# Reading mutations in a minibinder against a PadR regulator

The target is a Lactobacillaceae protein containing a PadR transcription regulator N-terminal domain: MKQAPLLKGALEGCVLAIISEQDFYGYQLIQQLHQSDLKSINGGTLYPLLAKLEKNGALTSYIAPSPDGPDRKYFHLTPTGFEQLTDFKKHWFDFSKQTTEILRRFTK

The starting design is a 72-residue minibinder: GPTRADRRQFRRYLREAEAEFEQAARENPGDDDALAAGFAEVFRKYDPLVEGTVFEPAFDDFFLSVYTRVTQ

This is the structural model for those sequences.
């Protein structure tokens, strides 16, 4: 089984967490996800999510120079986005504890 | 640097991909999950054609711009 279905529910939180450390442009975010072994994620999945997060106010964007060439569109985490990340972390950690307990008890 | 022929081929890929992205939008009105899946499939078709080239970041920016436009 691929891990992609499980990660799809968490990908938004992962993206917010990465951007909370610094601003990135889309291709850099792909690279960051791959460095965390989330290699099944590509731009086809990530870029619609970035657009949604910007539309909903969790991210803003701006154009700036990049180390690898021309200017790029960078994403920045807003205060609303930080609140959203904080809520996601709490719920995810709770959910993962609950799920782990069930799996340990019932699937030897 | 890329040749003039490489740039012409890339522009051709952009036109073709844009047409396919717009078709995916027409086929999935009001269904955000299906729209995102359709765009991801078009991306997966074209991404290998630009992967590893100087055009890859530009293609990614283009995809994001088209997706943003069609979902506004």
């Amino acid at each position: 089984m691929k891990q992609a279905p499980l990660l799809k529910g968490a990908l938004e939180g992962c993206v917010l967490a990465i951007i909370s450390e610094q601003d990135f442009y889309g291709y850099q975010l792909i690279q960051q996800l791959h460095q965390s072994d989330l290699k099944s994620i590509n731009g086809g999945t990530l870029y619609p999510l970035l657009a949604k997060l910007e539309k909903n106010g969790a991210l803003t964007s701006y154009i700036a120079p990049s180390p690898d060439g021309p200017d790029r569109k960078y994403f920045h985490l807003t205060p609303t986005g930080f609140e959203q990340l904080t809520d996601f972390k709490k719920h995810w950690f709770d959910f993962s504890k609950q799920t782990t307990e069930i799996l340990r008890r019932f699937t030897k | 640097g890329p040749t003039r022929a490489d740039r012409r081929q890339f522009r051709r890929y952009l036109r073709e991909a844009e047409a396919e992205f717009e078709q995916a939008a027409r086929e999935n009105p009001g269904d955000d999950d299906a729209l995102a899946a359709g765009f991801a499939e078009v991306f997966r078709k074209y991404d290998p054609l630009v992967e590893g080239t100087v055009f890859e970041p530009a293609f990614d920016d283009f995809f994001l711009s088209v997706y943003t436009r069609v979902t506004q």

The target's site draws on helices (Gly26, Tyr27, Ile30, Gly43, Gly44, Tyr47, Pro48, Ala51, Lys55), strands (Ile63, Arg72, Lys73, Phe75) and loops (Tyr25, Asn42, Pro70, Asp71). Every structure and binding outcome here is computed, with no experiment behind it. All mutations are in the binder, each made on the best design so far.

## Round 1: Tyr67Gln

Is the Tyr67Gln variant predicted to outperform the starting design at binding? No, it underperforms. An aromatic ring on helix 3 gives way to a polar amide, but neither design can be placed reliably on the target, so contacts cannot explain the drop.

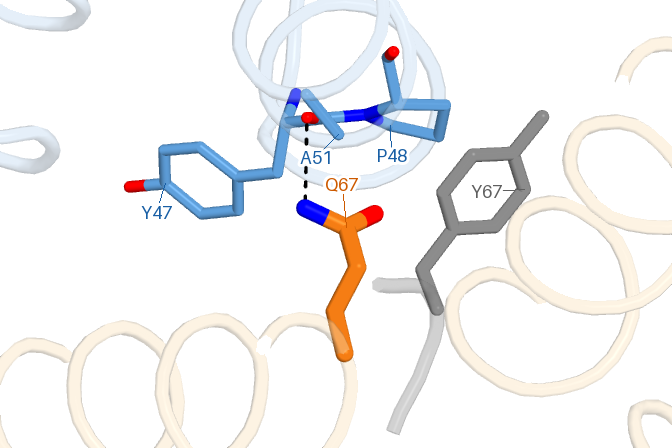
Tyr67Gln, with the old side chain gray, the new one orange, and target Tyr47, Pro48 and Ala51 blue. Dashes in these pictures mark polar contacts in a single prediction; the discussion ignores those that don't recur across predictions.

## Round 2: Phe63Glu

Does Phe63Glu enhance predicted binding? No, it reduces it, and the binder's placement stays uncertain. Trading a hydrophobic ring for a charge may disturb the packing of helix 3.

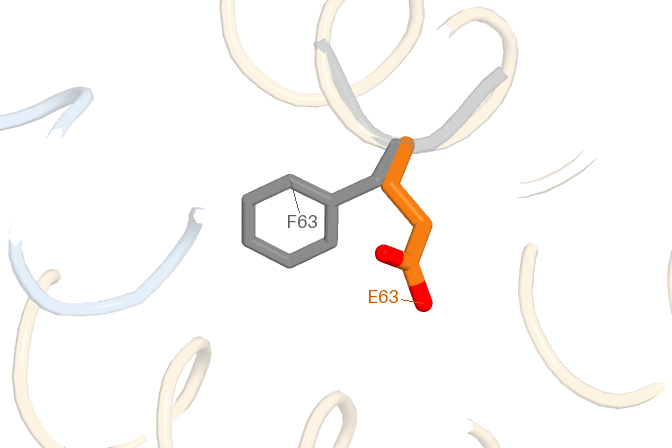
Phe63Glu, with the old binder laid onto the new pose and no target residue close enough to draw.

## Round 3: Ala40Leu

Does Ala40Leu sacrifice computed binding strength? Yes, strength is lost. Leucine adds bulk to helix 2, but without a dependable model of the complex we cannot say what it meets.

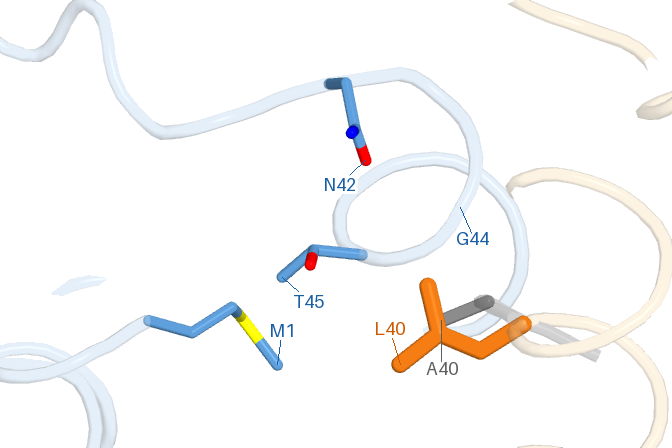
Ala40Leu beside target Asn42, Gly44 and Thr45.

## Round 4: Tyr67Met

Is Tyr67Met tolerated without loss of predicted affinity? No, affinity falls, again with no trustworthy contacts. Both a polar and a nonpolar flexible side chain trail tyrosine, suggesting that its ring or hydroxyl matters.

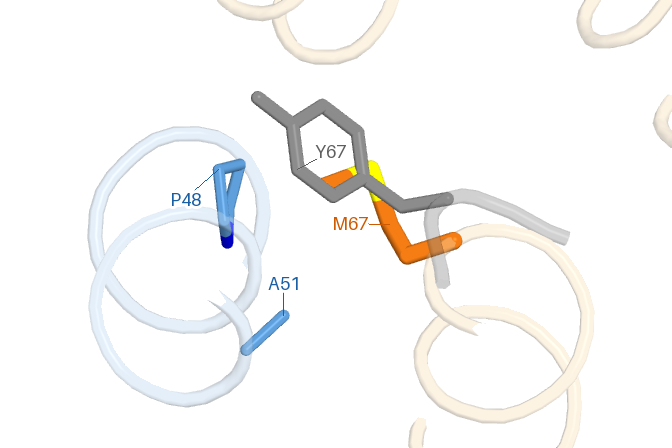
Tyr67Met beside target Pro48 and Ala51.

## Round 5: Thr68Trp

Is the Thr68Trp variant expected to bind better than the best design so far? No, they perform about alike. A large indole replaces a small polar side chain on helix 3 without settling the binder's placement, and threonine stays.

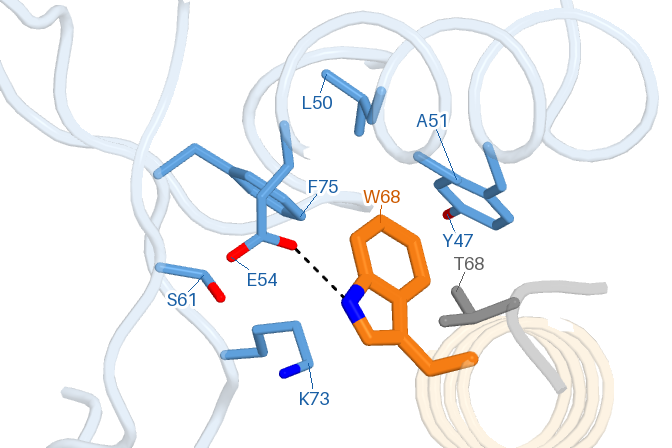
Thr68Trp with target residues including Tyr47, Lys73 and Phe75.

## Round 6: Asp61Gln and Phe63Asp

Do Asp61Gln and Phe63Asp together enhance modelled binding? No, they reduce it. An acid at binder position 63 echoes round 2, but with paired mutations and an unresolved interface we cannot blame either alone.

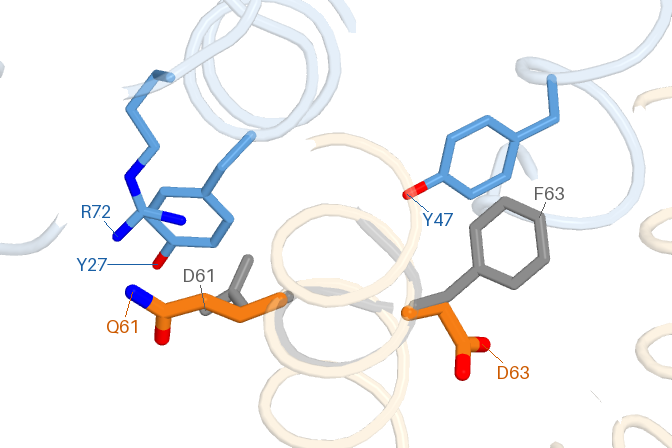
Asp61Gln and Phe63Asp with target Tyr27, Tyr47 and Arg72, the old binder laid onto the new pose.

## Round 7: Asp60Phe and Leu64Trp

Do Asp60Phe and Leu64Trp sacrifice predicted binding strength? Yes, they do. Helix 3 gains two bulky aromatics, yet no reliable contacts emerge to explain the loss. The starting design remains the best so far.

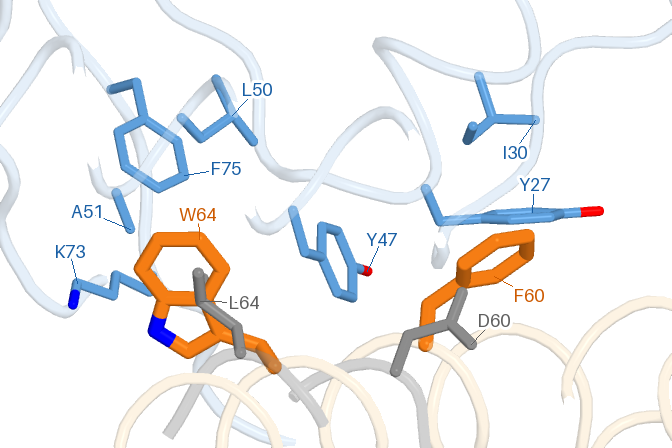
Asp60Phe and Leu64Trp with target residues including Tyr27, Tyr47 and Phe75.

## Round 8: Asp60His

Is Asp60His tolerated without loss of computed affinity? Yes, and affinity even improves greatly. With aspartate, the binder has no well-defined position. With histidine it does: His60, on helix 3, packs against target Tyr27 and Tyr47 and hydrogen-bonds to Tyr47.

A compact, polar ring probably suits these tyrosines because it offers both a flat surface and a hydrogen-bonding partner, whereas a carboxylate is costly to bury. His60 is carried forward.

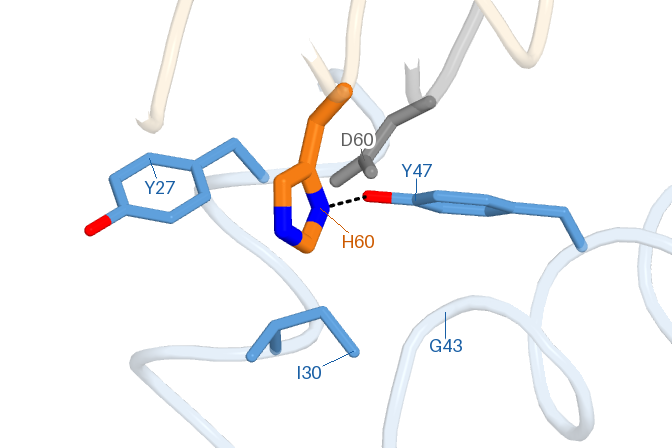
Asp60His with target Tyr27, Ile30, Gly43 and Tyr47.

## Round 9: Ala36Leu

Does the Ala36Leu variant outperform the best design so far in predicted binding? No, it falls far short. Either side chain, on helix 2, touches target Pro48. Elsewhere, however, binder Ala40 leaves target Gly44, binder Phe43 leaves target Tyr47, and binder Thr68 loses its hydrogen bond to target Lys73. Leucine seems to wedge apart surfaces that alanine lets meet.

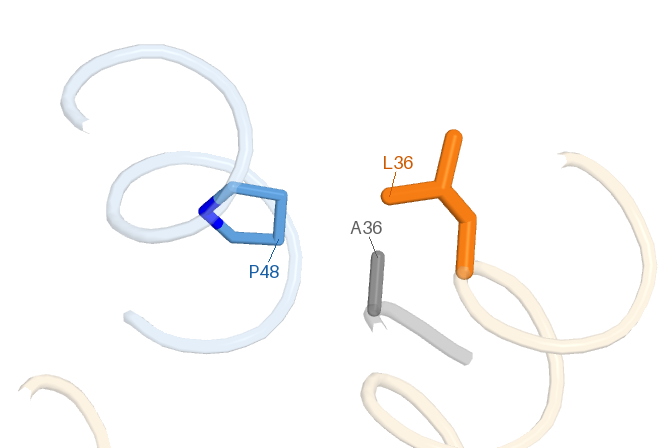
Ala36Leu beside target Pro48.

## Round 10: Asp61Asn and Leu64Val

Do Asp61Asn and Leu64Val enhance modelled binding? No, they reduce it sharply. On helix 3, Asp61 lies against target Pro70 and Arg72 and forms a salt bridge with the arginine, while neutral asparagine keeps only the Arg72 packing. Leu64 reaches target Tyr47, Lys73 and Phe75, but the shorter valine misses Phe75.

Binder Phe39 also loses target Gly44, Tyr47 and Pro48, although binder Phe63 picks up Tyr47. Lost charge and lost reach are both plausible causes, and this round cannot separate them.

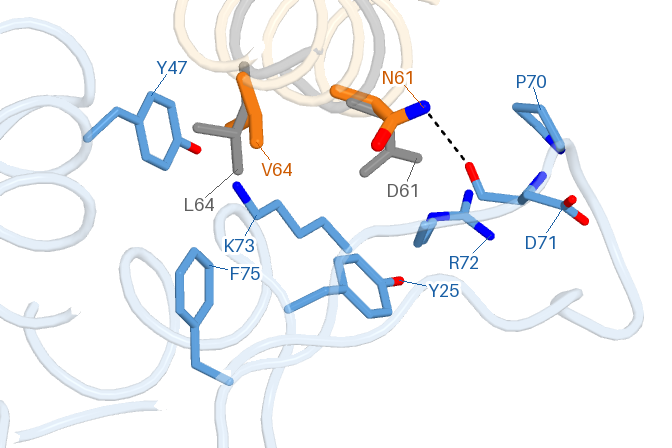
Asp61Asn and Leu64Val with target residues including Tyr47, Pro70, Arg72 and Phe75.

## Round 11: Leu64Glu

Does Leu64Glu sacrifice expected binding strength? Yes, strength drops. Glutamate keeps target Tyr47 but gives up Lys73 and Phe75, and a new contact from binder His60 to target Ile30 does not compensate. No salt bridge to the lysine appears, so this spot probably favors nonpolar packing over charge pairing.

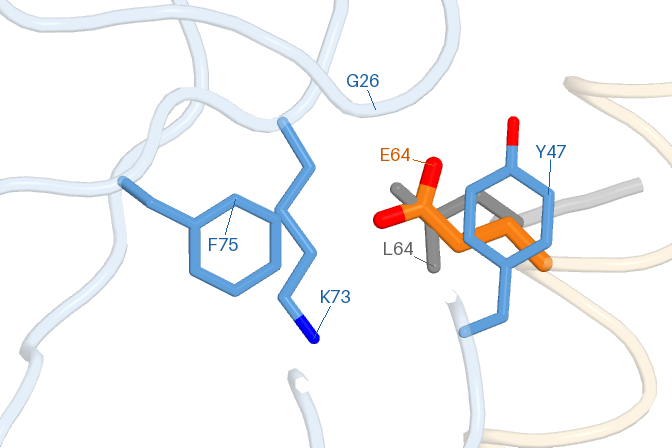
Leu64Glu with target Gly26, Tyr47, Lys73 and Phe75.

## Round 12: Ala58Met

Is Ala58Met tolerated without loss of predicted affinity? No, affinity is lost. Ala58, on helix 3, just grazes target Pro70, while methionine finds no lasting partner. So faint a contact explains little of the decline.

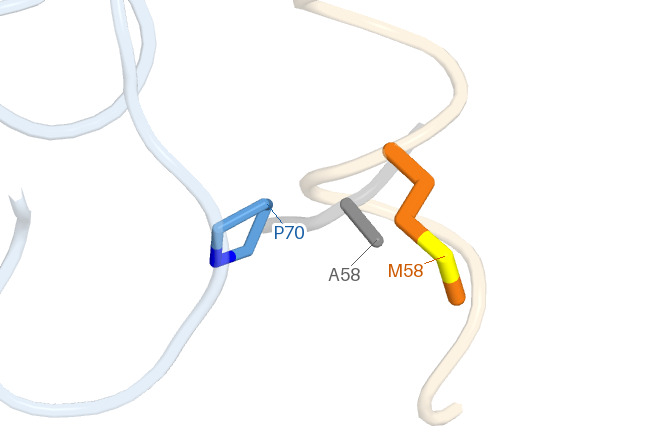
Ala58Met beside target Pro70.

## Round 13: Glu56Asp

Does the Glu56Asp variant beat the best design so far in computed binding? No, it underperforms. Both acids pack against target Tyr27 and hydrogen-bond to it. Yet binder Phe43 loses target Tyr47, and the hydrogen bond from binder Thr68 to target Lys73 breaks, even as binder His60 gains target Ile30. Perhaps helix 3 shifts to let the shorter side chain reach.

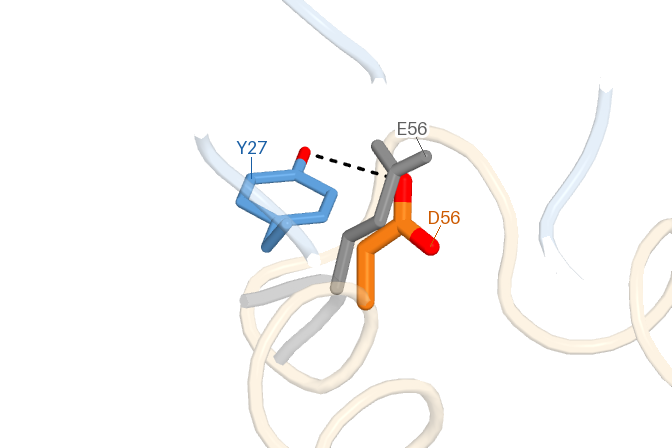
Glu56Asp beside target Tyr27.

## Round 14: His60Ile

Does His60Ile enhance predicted binding? No, it reduces it greatly. Histidine's contacts with target Tyr27 and Tyr47 give way to an uncertain placement of the whole binder. Isoleucine's side chain has no ring and cannot hydrogen-bond. Hydrophobicity alone appears insufficient here, which also fits phenylalanine in round 7, though that came with a second mutation.

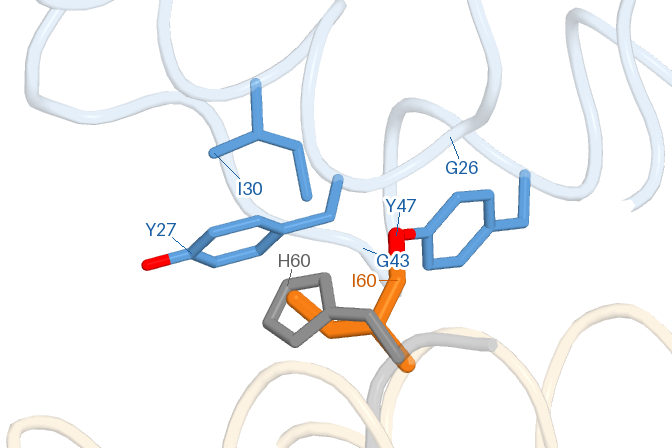
His60Ile with target residues including Tyr27, Ile30 and Tyr47.

## Round 15: Ser65Leu

Does Ser65Leu sacrifice modelled binding strength? No, strength improves greatly. Ser65, on helix 3, has no consistent partner, whereas leucine rests against target Ile63 and Asp71. Binder His60 also gains target Ile30, and binder Phe62 gains target Pro70, while binder Glu56 loses its hydrogen bond to target Tyr27.

Leucine probably covers nonpolar surface beyond serine's reach, and it favors helices more strongly too. Leu65 is carried forward.

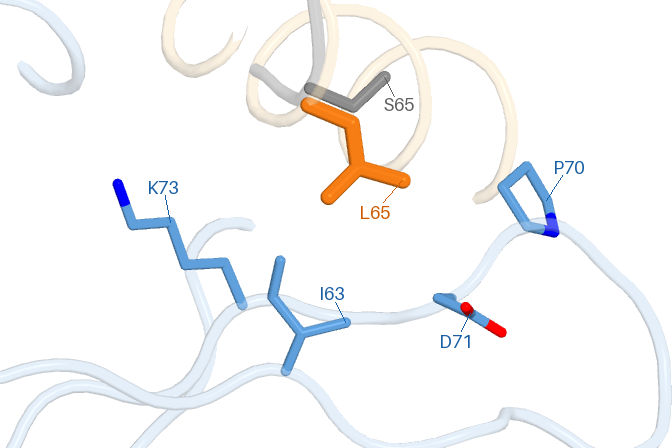
Ser65Leu with target Ile63, Pro70, Asp71 and Lys73.

## Round 16: Arg44Asn and Phe63Met

Are Arg44Asn and Phe63Met tolerated without loss of predicted affinity? Yes, and affinity even improves. On helix 2, Arg44 holds no stable contact, but asparagine hydrogen-bonds to target Asn42, a natural partner for an amide. Binder Phe43 now also touches Asn42, while binder Asp61 loses contact with target Tyr25.

At binder position 63, neither side chain steadily engages the target. Methionine, unlike the earlier acids, may preserve nonpolar packing within the binder. Neither mutation is tested alone, so the credit belongs to the pair, and both are kept.

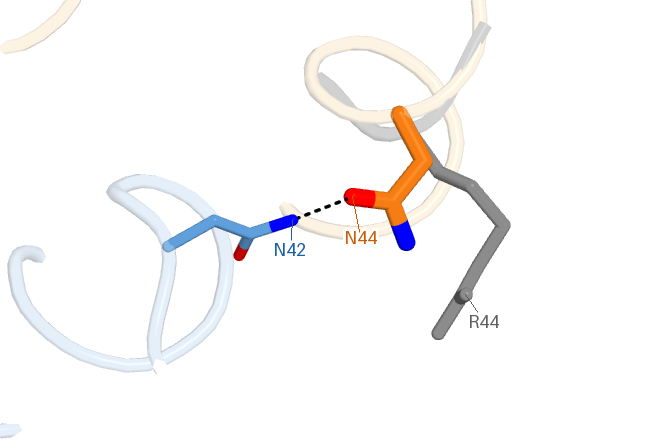
Arg44Asn beside target Asn42.

## What the predictions favor

The best design overall carries Arg44Asn, Asp60His, Phe63Met and Ser65Leu. It has a confidently modelled interface and is predicted to bind far better than the start.

Its sequence is: GPTRADRRQFRRYLREAEAEFEQAARENPGDDDALAAGFAEVFNKYDPLVEGTVFEPAFHDFMLLVYTRVTQ

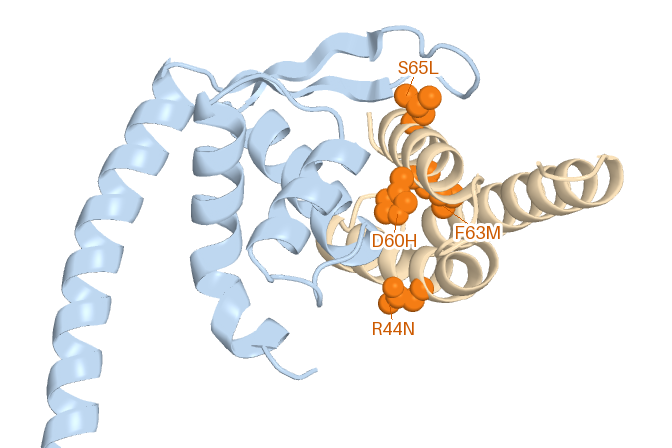
The whole final complex, with the target pale blue, the binder pale orange and side chains that differ from the start as orange spheres.

On binder helix 3, the predictions favor a hydrogen-bonding ring, His60, against target Tyr27, Ile30 and Tyr47. They favor leucine at 64 for target Tyr47, Lys73 and Phe75, and again at 65 for target Ile63 and Asp71. Around these, binder Glu56 reaches target Tyr27, binder Asp61 pairs its charge with target Arg72, and binder Tyr67 covers target Pro48 and Ala51.

On helix 2, they favor small residues at 36 and 40, where the binder approaches target Pro48 and Gly44. The rings of binder Phe39 and Phe43 lie against target Gly44 and Tyr47, binder Asp32 forms a salt bridge with target Lys55, and binder Asn44 hydrogen-bonds to target Asn42, though none of these four is tested on its own.

The predictions argue against added bulk at binder positions 36, 40 and 58, acids at 63 and 64, a shorter acid at 56, and replacing His60 or Tyr67.